The target was profilin from Anaeramoeba flamelloides.

Target sequence: MSQSGSEKENEKEIEKKEIQQDEEKEKEKEKDLKTTKNEEENEKENEKEKENTKKKVTDDPETLLKKLETIKQFACAIIFDKKGKVIASTVKTKSKEIKAYLTAFDSYDVTVGNGFVLNGSHYIVYRFYDTLIYGRNGKAGEGPGICLHKFTRTSDDKELFALITYEYPVLSSRAIPILQKFCKEL

Starting binder sequence: SEKERLEELIKNAEDFEEFQEYAEELIEFAKNSPEYIKAYEEAKKEGVDLPYDMFVFLLAEELEVIAKHQ

Folding the sequences together gives this model.
């Protein structure tokens, strides 16, 4: 990850609660075992350890896909790593298209000039930022939007990419924040 | 008002180039607009993690869509 912007999503509350979603599935058993409340000092120590260890269990690909499928605002969603390995996708993917996304953040001029292609559909780039590129195939009220987000998964510090599309009546002002929040919680 | 003027131009933009021009003017206006700044601060409390100019751009897009679907 060449940009540090995604680490600023280390808001203490968001990181503690959303990072812990996967840990909560395992922790439900641990919480039952830990309810002894033998020592209040242990509780303070455990909170310090949880706060100091920002790790949670990384979702396996099947769990990640199911989480993506619950987000009704996304028409397409693809999560892939910096080597181009697709980790989860709600649609068919083409390796040539994935490879192009890997270098999208390298050059504004190249990326704006090429746009994005997803399963043969072409999207014009509208906004280009260090970790986020937004575009559309047609006007906001007529054709779908596309957003590519580069981020660091907090559960294992792995660099990942998320590509989504969304369709009217879902607009960029709704879909893009949902994507960012979703990615922060991994 | 200048806010209302810019928003009306955005709603009536004929193509993307015209829309983008008016959206950039709105972004410049928004730098000192209490209404836009307040909306942005509220959005950040809800977890929005966007640059301010992008936030305003997306609001302009929303205005255009709403106006054209009435």
């Amino acid at each position: 990850m060449s940009q540090s912007g995604s680490e600023k999503e280390n808001e203490k509350e968001i990181e503690k609660k959303e990072i812990q979603q996967d840990e909560e599935k395992e922790k439900e058993k641990e919480k039952d075992l830990k309810t002894t409340k033998n020592e209040e000092e242990n509780e303070k120590e455990n909170e310090k350890e949880k706060e100091n260890t920002k790790k949670k269990v990384t979702d396996d690909p099947e769990t990640l896909l199911k989480k993506l499928e619950t987000i009704k605002q996304f028409a397409c969603a693809i999560i892939f790593d910096k080597k181009g390995k697709v980790i989860a996708s709600t649609v068919k993917t083409k390796s040539k298209e994935i490879k192009a996304y890997l270098t999208a953040f390298d050059s504004y001029d190249v990326t704006v000039g090429n746009g994005f292609v997803l399963n043969g559909s072409h999207y014009i780039v509208y906004r280009f930022y260090d970790t986020l590129i937004y575009g559309r195939n047609g006007k906001a009220g007529e054709g779908p939007g596309i957003c590519l987000h580069k981020f660091t998964r907090t559960s294992d510090d792995k660099e990942l990419f998320a590509l989504i599309t969304y369709e009217y009546p879902v607009l960029s002002s709704r879909a893009i924040p949902i994507l960012q929040k979703f990615c922060k919680e991994l | 008002s200048e806010k209302e003027r810019l928003e009306e131009l955005i709603k009536n933009a004929e193509d993307f180039e015209e829309f983008q021009e008016y959206a950039e003017e709105l972004i410049e206006f928004a730098k000192n607009s209490p209404e836009y700044i307040k909306a942005y601060e509220e959005a950040k409390k809800e977890g929005v993690d966007l640059p301010y100019d992008m936030f305003v751009f997306l609001l302009a897009e929303e205005l255009e869509v709403i106006a054209k679907h009435q």

All structures and binding effects described here were predicted by computation, and none is an experimental finding.

The first mutant of the binder carried Asp49→Gly + Met54→Arg, and its predicted affinity decreased sharply. The backbone of Asp49, in a loop, had hydrogen-bonded to the target's Gln180, while Met54, in the binder's fourth helix, had rested against the target's Tyr129, Leu132 and Tyr134. No reliable binding arrangement emerged for the mutant. A bulky cation may have suited that largely nonpolar patch poorly, and glycine may have loosened the loop.

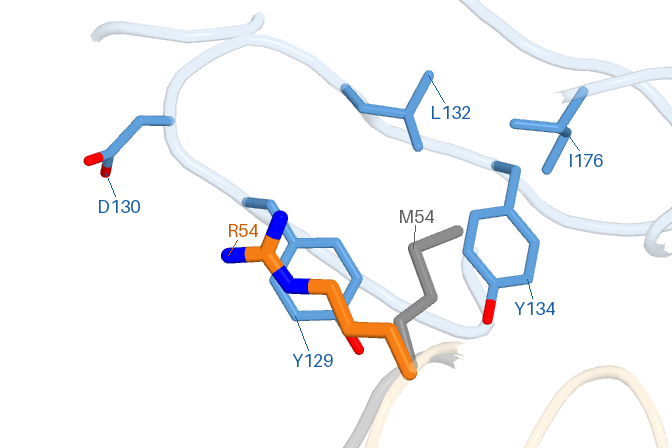
Met54→Arg, with the old side chain in gray, the new one in orange, and target residues including Tyr129, Leu132 and Tyr134 in blue. These views use one predicted model apiece and draw its polar contacts as dashes; the text goes by what most predictions agree on, which may be fewer bonds.

Met54→Asp + His69→Lys was predicted to be severely damaging. His69, near the end of the fourth helix, had touched the target's Tyr168 and hydrogen-bonded to the backbone of its Gly141. Again the binder could not be placed with confidence. Replacing methionine with a short acid probably sacrificed nonpolar contact, though the histidine's loss may also have mattered.

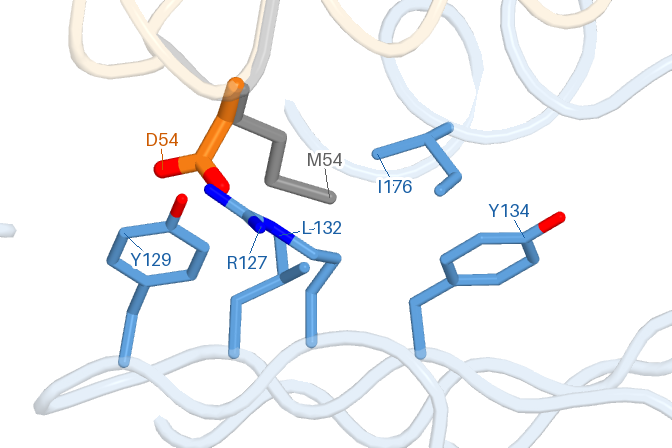
Met54→Asp, laid onto the earlier design's pose, beside the target's Tyr129, Leu132 and Tyr134.

With Val48→Asp + Leu58→Ile, predicted affinity increased, and this mutant became the best design so far. Both positions kept their partners on the target: Pro177 for loop residue 48, and Tyr134, Ser172 and Ser173 for helix residue 58. The binder shifted, however, bringing its Phe16 against the target's Ile124 and its Met54 against Ile176, while its Glu61 lost a hydrogen bond to Tyr134. The added nonpolar contact may explain the gain, which could not be assigned to either edit alone.

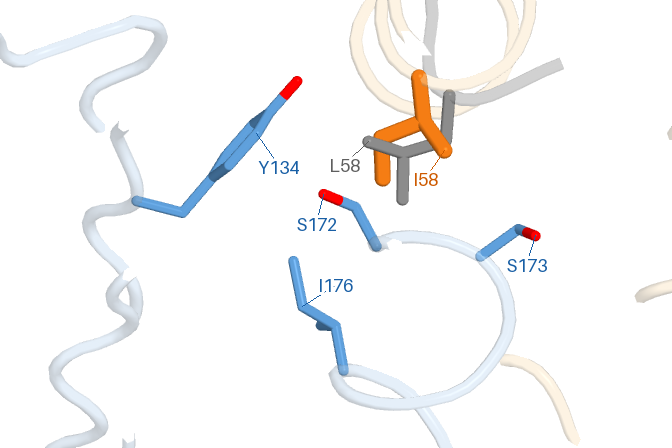
Leu58→Ile beside the target's Tyr134, Ser172, Ser173 and Ile176.

Phe16→Gly + Met54→Leu brought a large decrease in predicted affinity. Phe16, in the second helix, had covered the target's Ile124 and Tyr126, whereas glycine merely grazed Lys139. The binder adopted a different pose, with Leu54 against the target's Arg127 and Tyr129 but away from Leu132, Tyr134 and Ile176. Removing the aromatic ring plausibly deprived the binder of an anchor.

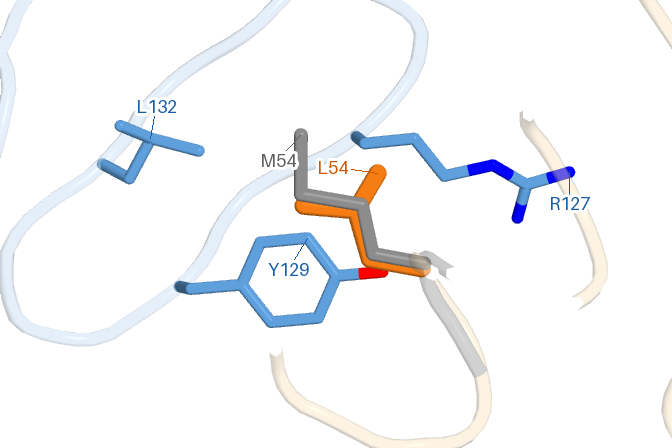
Met54→Leu, with the old binder laid onto the new pose, near the target's Arg127, Tyr129 and Leu132.

The mutant Glu61→Val + Glu64→Asn, both in the fourth helix, was predicted to be highly damaging. Glu61 had formed a salt bridge with the target's Arg136 and a hydrogen bond with Ser172. Valine could make neither and retained only the contact with Tyr126. Asn64 stayed by the target's Ala140 and hydrogen-bonded to the backbone of Gly141, but this apparently could not compensate for the missing carboxylate at 61.

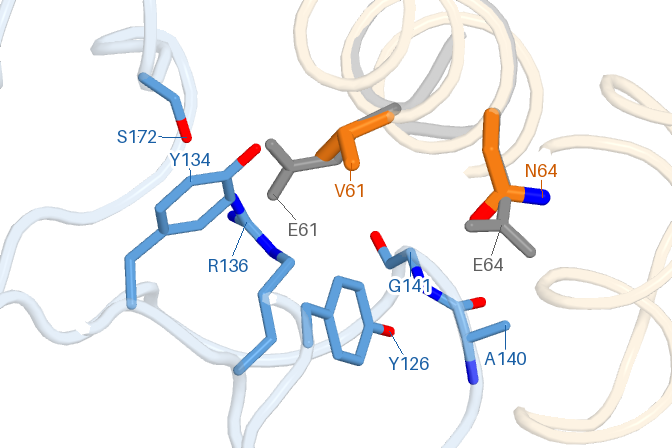
Glu61→Val + Glu64→Asn among the target's Tyr126, Arg136, Ala140, Gly141 and Ser172.

Gln20→Glu + Glu64→Trp was predicted to be advantageous and was carried forward as the best design so far. Position 20, in the second helix, went from no lasting contact to brushing the target's Tyr126. Trp64 lay on the target's Ala140 and Gly141, as the glutamate had, but a broad indole ring can cover more of a loop with so little side-chain bulk. The binder's Phe16 also gained a backbone hydrogen bond with Lys139, and its Glu61 recovered the bond to Tyr134, although its Val65 and Lys68 lost some contacts. Tryptophan seemed the likelier contributor, but was not tested alone.

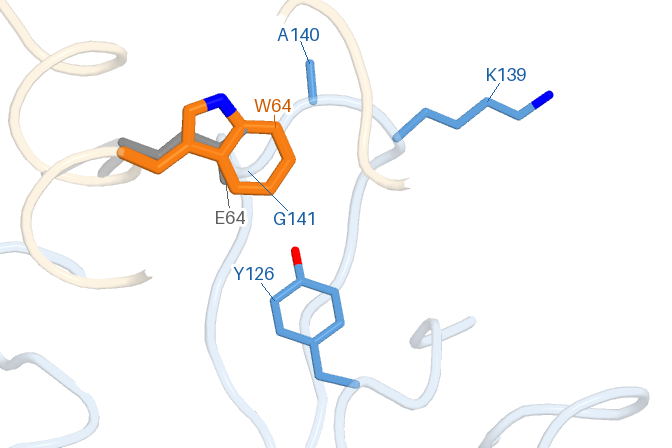
Glu64→Trp near the target's Tyr126, Lys139, Ala140 and Gly141.

Predicted affinity decreased with Phe57→Trp + Ile58→Trp. In the fourth helix, Trp57 kept phenylalanine's target partners, Tyr126, Arg127 and Tyr134, and Trp58 extended its reach to Ile176 and Pro177 while hydrogen-bonding to Tyr134. Yet the binder's Asp48 left Pro177, and its Asp49 lost both the hydrogen bond to Gln180 and a salt bridge to Lys184. The larger rings may have crowded that binder loop off the target's helix.

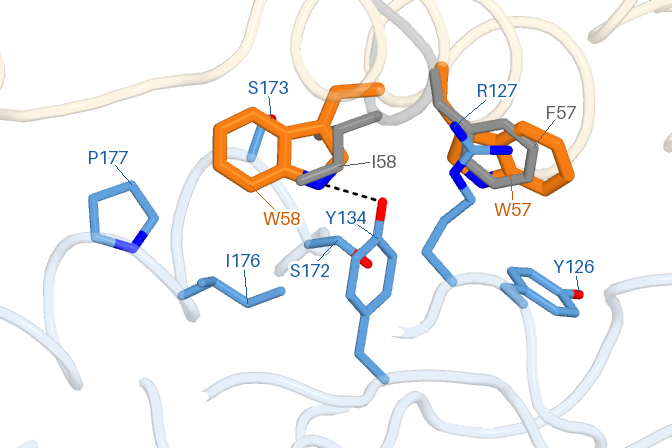
Phe57→Trp + Ile58→Trp against the target's Tyr126, Arg127, Tyr134, Ile176 and Pro177.

Asp53→Ser + Phe57→Glu lowered predicted affinity steeply. Asp53, in the fourth helix, had paired with the target's Arg127 and hydrogen-bonded to Tyr129, and serine made neither bond. Glu57 hydrogen-bonded to the target's Tyr134 but no longer covered it or Tyr126. The binder shifted and its Glu20 found Arg127, a new salt bridge that seemed a poor exchange for both the original one and the aromatic packing.

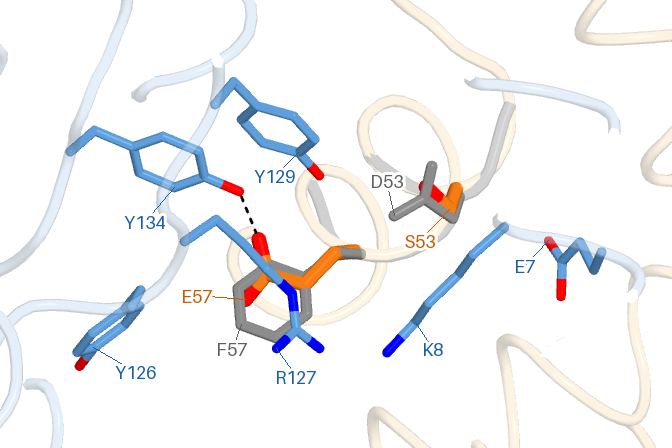
Asp53→Ser + Phe57→Glu, with the old binder laid onto the new pose, near the target's Tyr126, Arg127, Tyr129 and Tyr134.

Asp48→Val + Ile58→Leu, which restored two starting residues, was predicted to be tolerated, with no clear change, and was not adopted. Val48 still touched the target's Pro177, and Leu58 added Ile176 to that position's contacts. As the pose shifted, the binder's Trp64 reached Tyr126 while its Glu61 lost Tyr134. The earlier advantage of Asp48 with Ile58 therefore appeared to depend on the surrounding sequence.

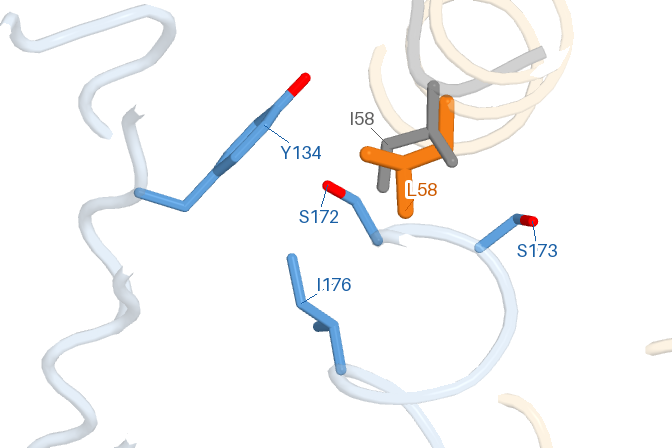
Ile58→Leu beside the target's Tyr134, Ser172, Ser173 and Ile176.

For Glu20→Leu + Met54→Leu, predicted affinity was essentially unchanged, and the best design so far stood. Leu20 made no lasting contact. Leu54 gave up the target's Leu132 and Ile176 but lay against Arg127, Tyr129 and Tyr134. Leucine could thus stand in for methionine here, which pointed to Phe16→Gly as the main liability in the earlier mutant containing Leu54. Glu20 also looked dispensable.

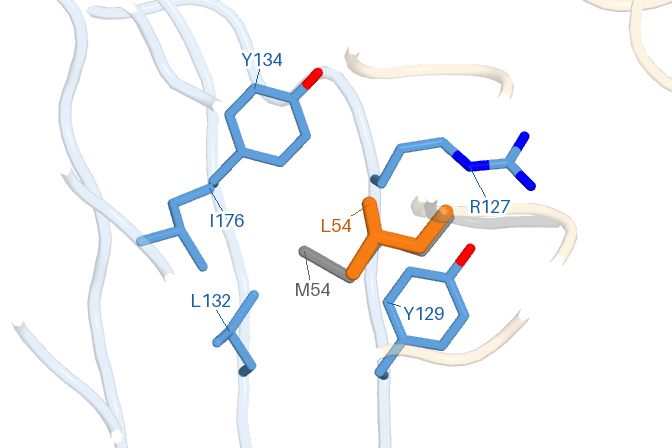
Met54→Leu among the target's Arg127, Tyr129, Leu132, Tyr134 and Ile176.

A large decrease in predicted affinity followed Glu20→Met + Glu61→Asn. Met20, like the glutamate, only skimmed the target's Tyr126. Asn61 hydrogen-bonded to the target's Arg136, but the salt bridge and the bonds to Tyr134 and Ser172 were gone, as were the links from the binder's Asp49 to Gln180 and Lys184. Taken with the valine mutant, this suggested that position 61 needed glutamate's charge and reach, and that polarity alone was insufficient.

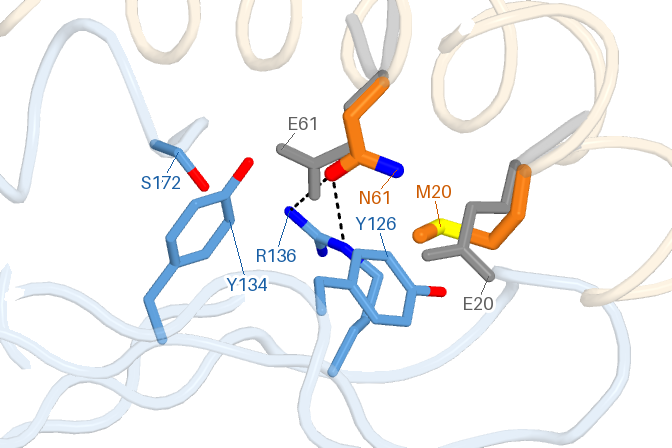
Glu20→Met + Glu61→Asn, with the old binder laid onto the new pose, near the target's Tyr126, Tyr134, Arg136 and Ser172.

Phe16→Tyr + Met54→Asp was predicted to be damaging. Tyr16 preserved phenylalanine's contacts and added a hydrogen bond to the backbone of the target's Tyr126. In a shifted pose, Asp54 left the target's Leu132 and Ile176, hydrogen-bonded to Tyr134 and formed a salt bridge with Arg127, while the binder's Asp53 lost both Arg127 and Tyr129. The new acid seemed to displace its neighbour, giving up nonpolar packing merely to move an ion pair.

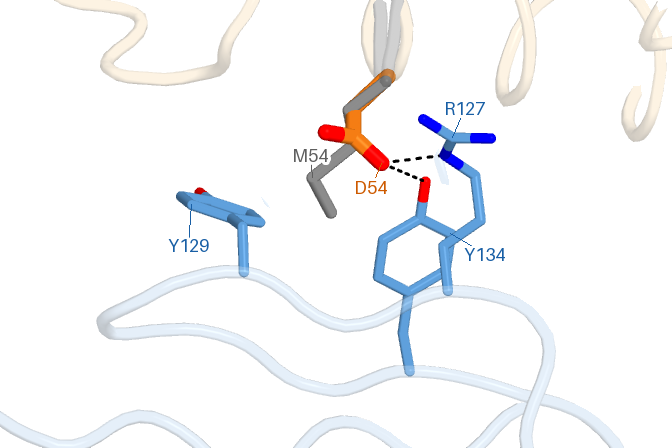
Met54→Asp, with the old binder laid onto the new pose, beside the target's Arg127, Tyr129 and Tyr134.

The mutant Glu14→Leu + Glu62→Asn left predicted affinity about level and was not kept. Loop position 14 stayed at the fringe, with leucine lightly touching the target's Lys139 and Ala140. In the fourth helix, Asn62 reproduced glutamate's contact with the target's Leu171 and its hydrogen bond to Ser173. A neutral amide apparently sufficed here, where the partner was a hydroxyl-bearing serine rather than a charged residue.

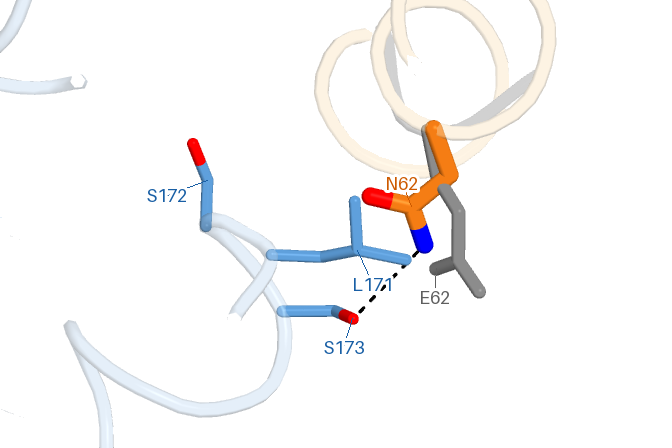
Glu62→Asn beside the target's Leu171, Ser172 and Ser173.

With Trp64→Asp + Val65→Ala, predicted affinity decreased greatly. Asp64 hardly reached the target's Ala140 and lost Gly141, while Ala65 kept Leu171 but lost Arg136. The binder's Ile66 also left Leu171, and its Phe16 lost the backbone bond to Lys139. Shrinking both side chains probably left this end of the helix with too little surface against the target's loops.

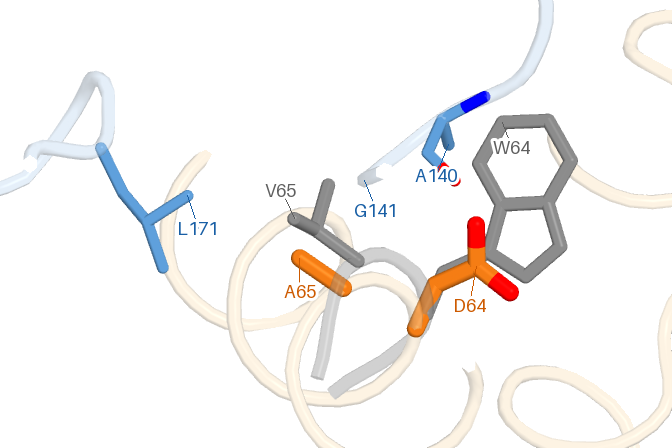
Trp64→Asp + Val65→Ala, with the old binder laid onto the new pose, near the target's Ala140, Gly141 and Leu171.

Asp48→Glu + Phe57→Ile was predicted to be strongly damaging. Glu48 maintained the contact with the target's Pro177, but Ile57 touched only Arg127, abandoning Tyr126 and Tyr134. The binder's Asp49 and Asp53 lost their salt bridges, though its Glu20 gained one. Hydrophobicity alone seemed inadequate at 57, where a flat ring could span both tyrosines.

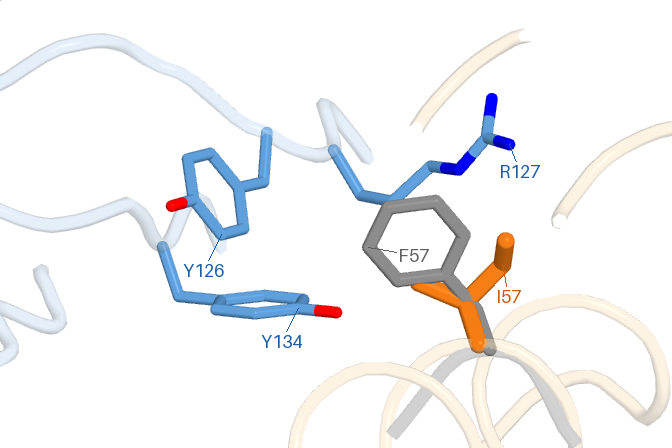
Phe57→Ile beside the target's Tyr126, Arg127 and Tyr134.

Predicted affinity fell far with Met54→Lys + Phe57→Leu. Of their target partners, position 54 retained only Tyr129 and position 57 only Arg127. The pose shifted, and the binder's Asp48 and Asp49 came away from the target's helix. The result was consistent with a preference for a nonpolar residue at 54 and an aromatic one at 57, without separating the two.

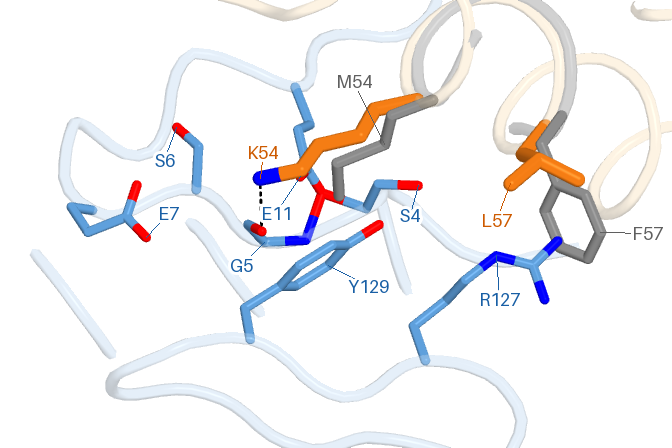
Met54→Lys + Phe57→Leu, with the old binder laid onto the new pose, near the target's Arg127 and Tyr129.

Glu46→Asp + Leu50→Met was predicted to be tolerated but offered no clear gain, so it was not adopted. Position 46, in the third helix, had no lasting target contact with either acid. In the following loop, Met50 lay against the target's Pro177, where leucine had only brushed Ile176 and Gln180. Both edits conserved side-chain character at the margin of the interface, which may explain their small effect.

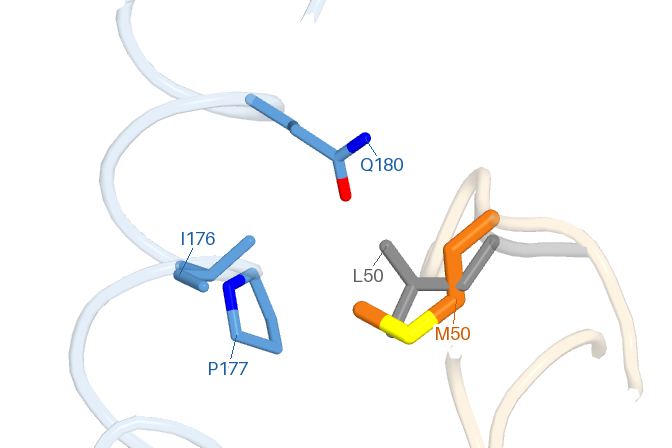
Leu50→Met near the target's Ile176, Pro177 and Gln180.

The best design overall combined Gln20→Glu + Val48→Asp + Leu58→Ile + Glu64→Trp. Its interface was modelled with confidence, and its predicted affinity was far higher than that of the starting binder.

Final binder sequence: SEKERLEELIKNAEDFEEFEEYAEELIEFAKNSPEYIKAYEEAKKEGDDLPYDMFVFILAEELWVIAKHQ

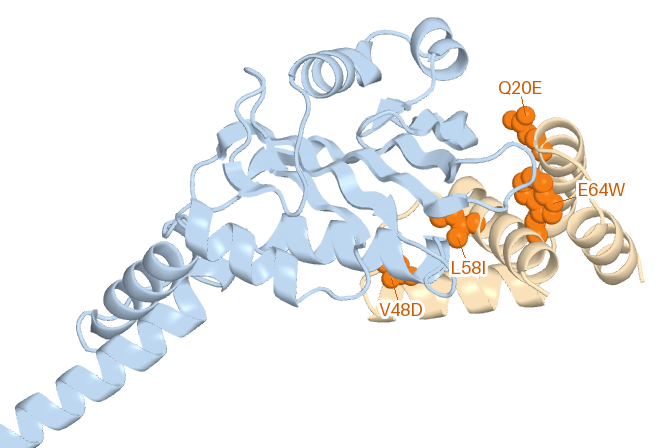
The final complex, with the target in pale blue, the binder in pale orange, and side chains that differ from the start as orange spheres.

Because edits came in pairs, the preferences of single positions remain inferences. The predictions favored a binder that covered the target's tyrosine-rich strands with an aromatic residue at 16, against Ile124 and Tyr126, and phenylalanine at 57, across Tyr126, Arg127 and Tyr134. Beside these, they favored methionine or leucine at 54 and isoleucine or leucine at 58. The binder's acids worked best opposite the target's bases: Glu61 with Arg136, Asp53 with Arg127, and Asp49 with Lys184. Against the target's loops, the predictions favored the bulk of Trp64 over Ala140 and Gly141, with Val65 on Leu171.

Binder positions 14, 20, 46, 48, 50 and 62 accepted the alternatives seen in tolerated mutants. The changes to avoid, by these predictions, were a charge at 54, removal of the ring at 16 or 57, loss of the carboxylate at 61, shrinking 64 and 65 together, and crowding 57 and 58 with two tryptophans.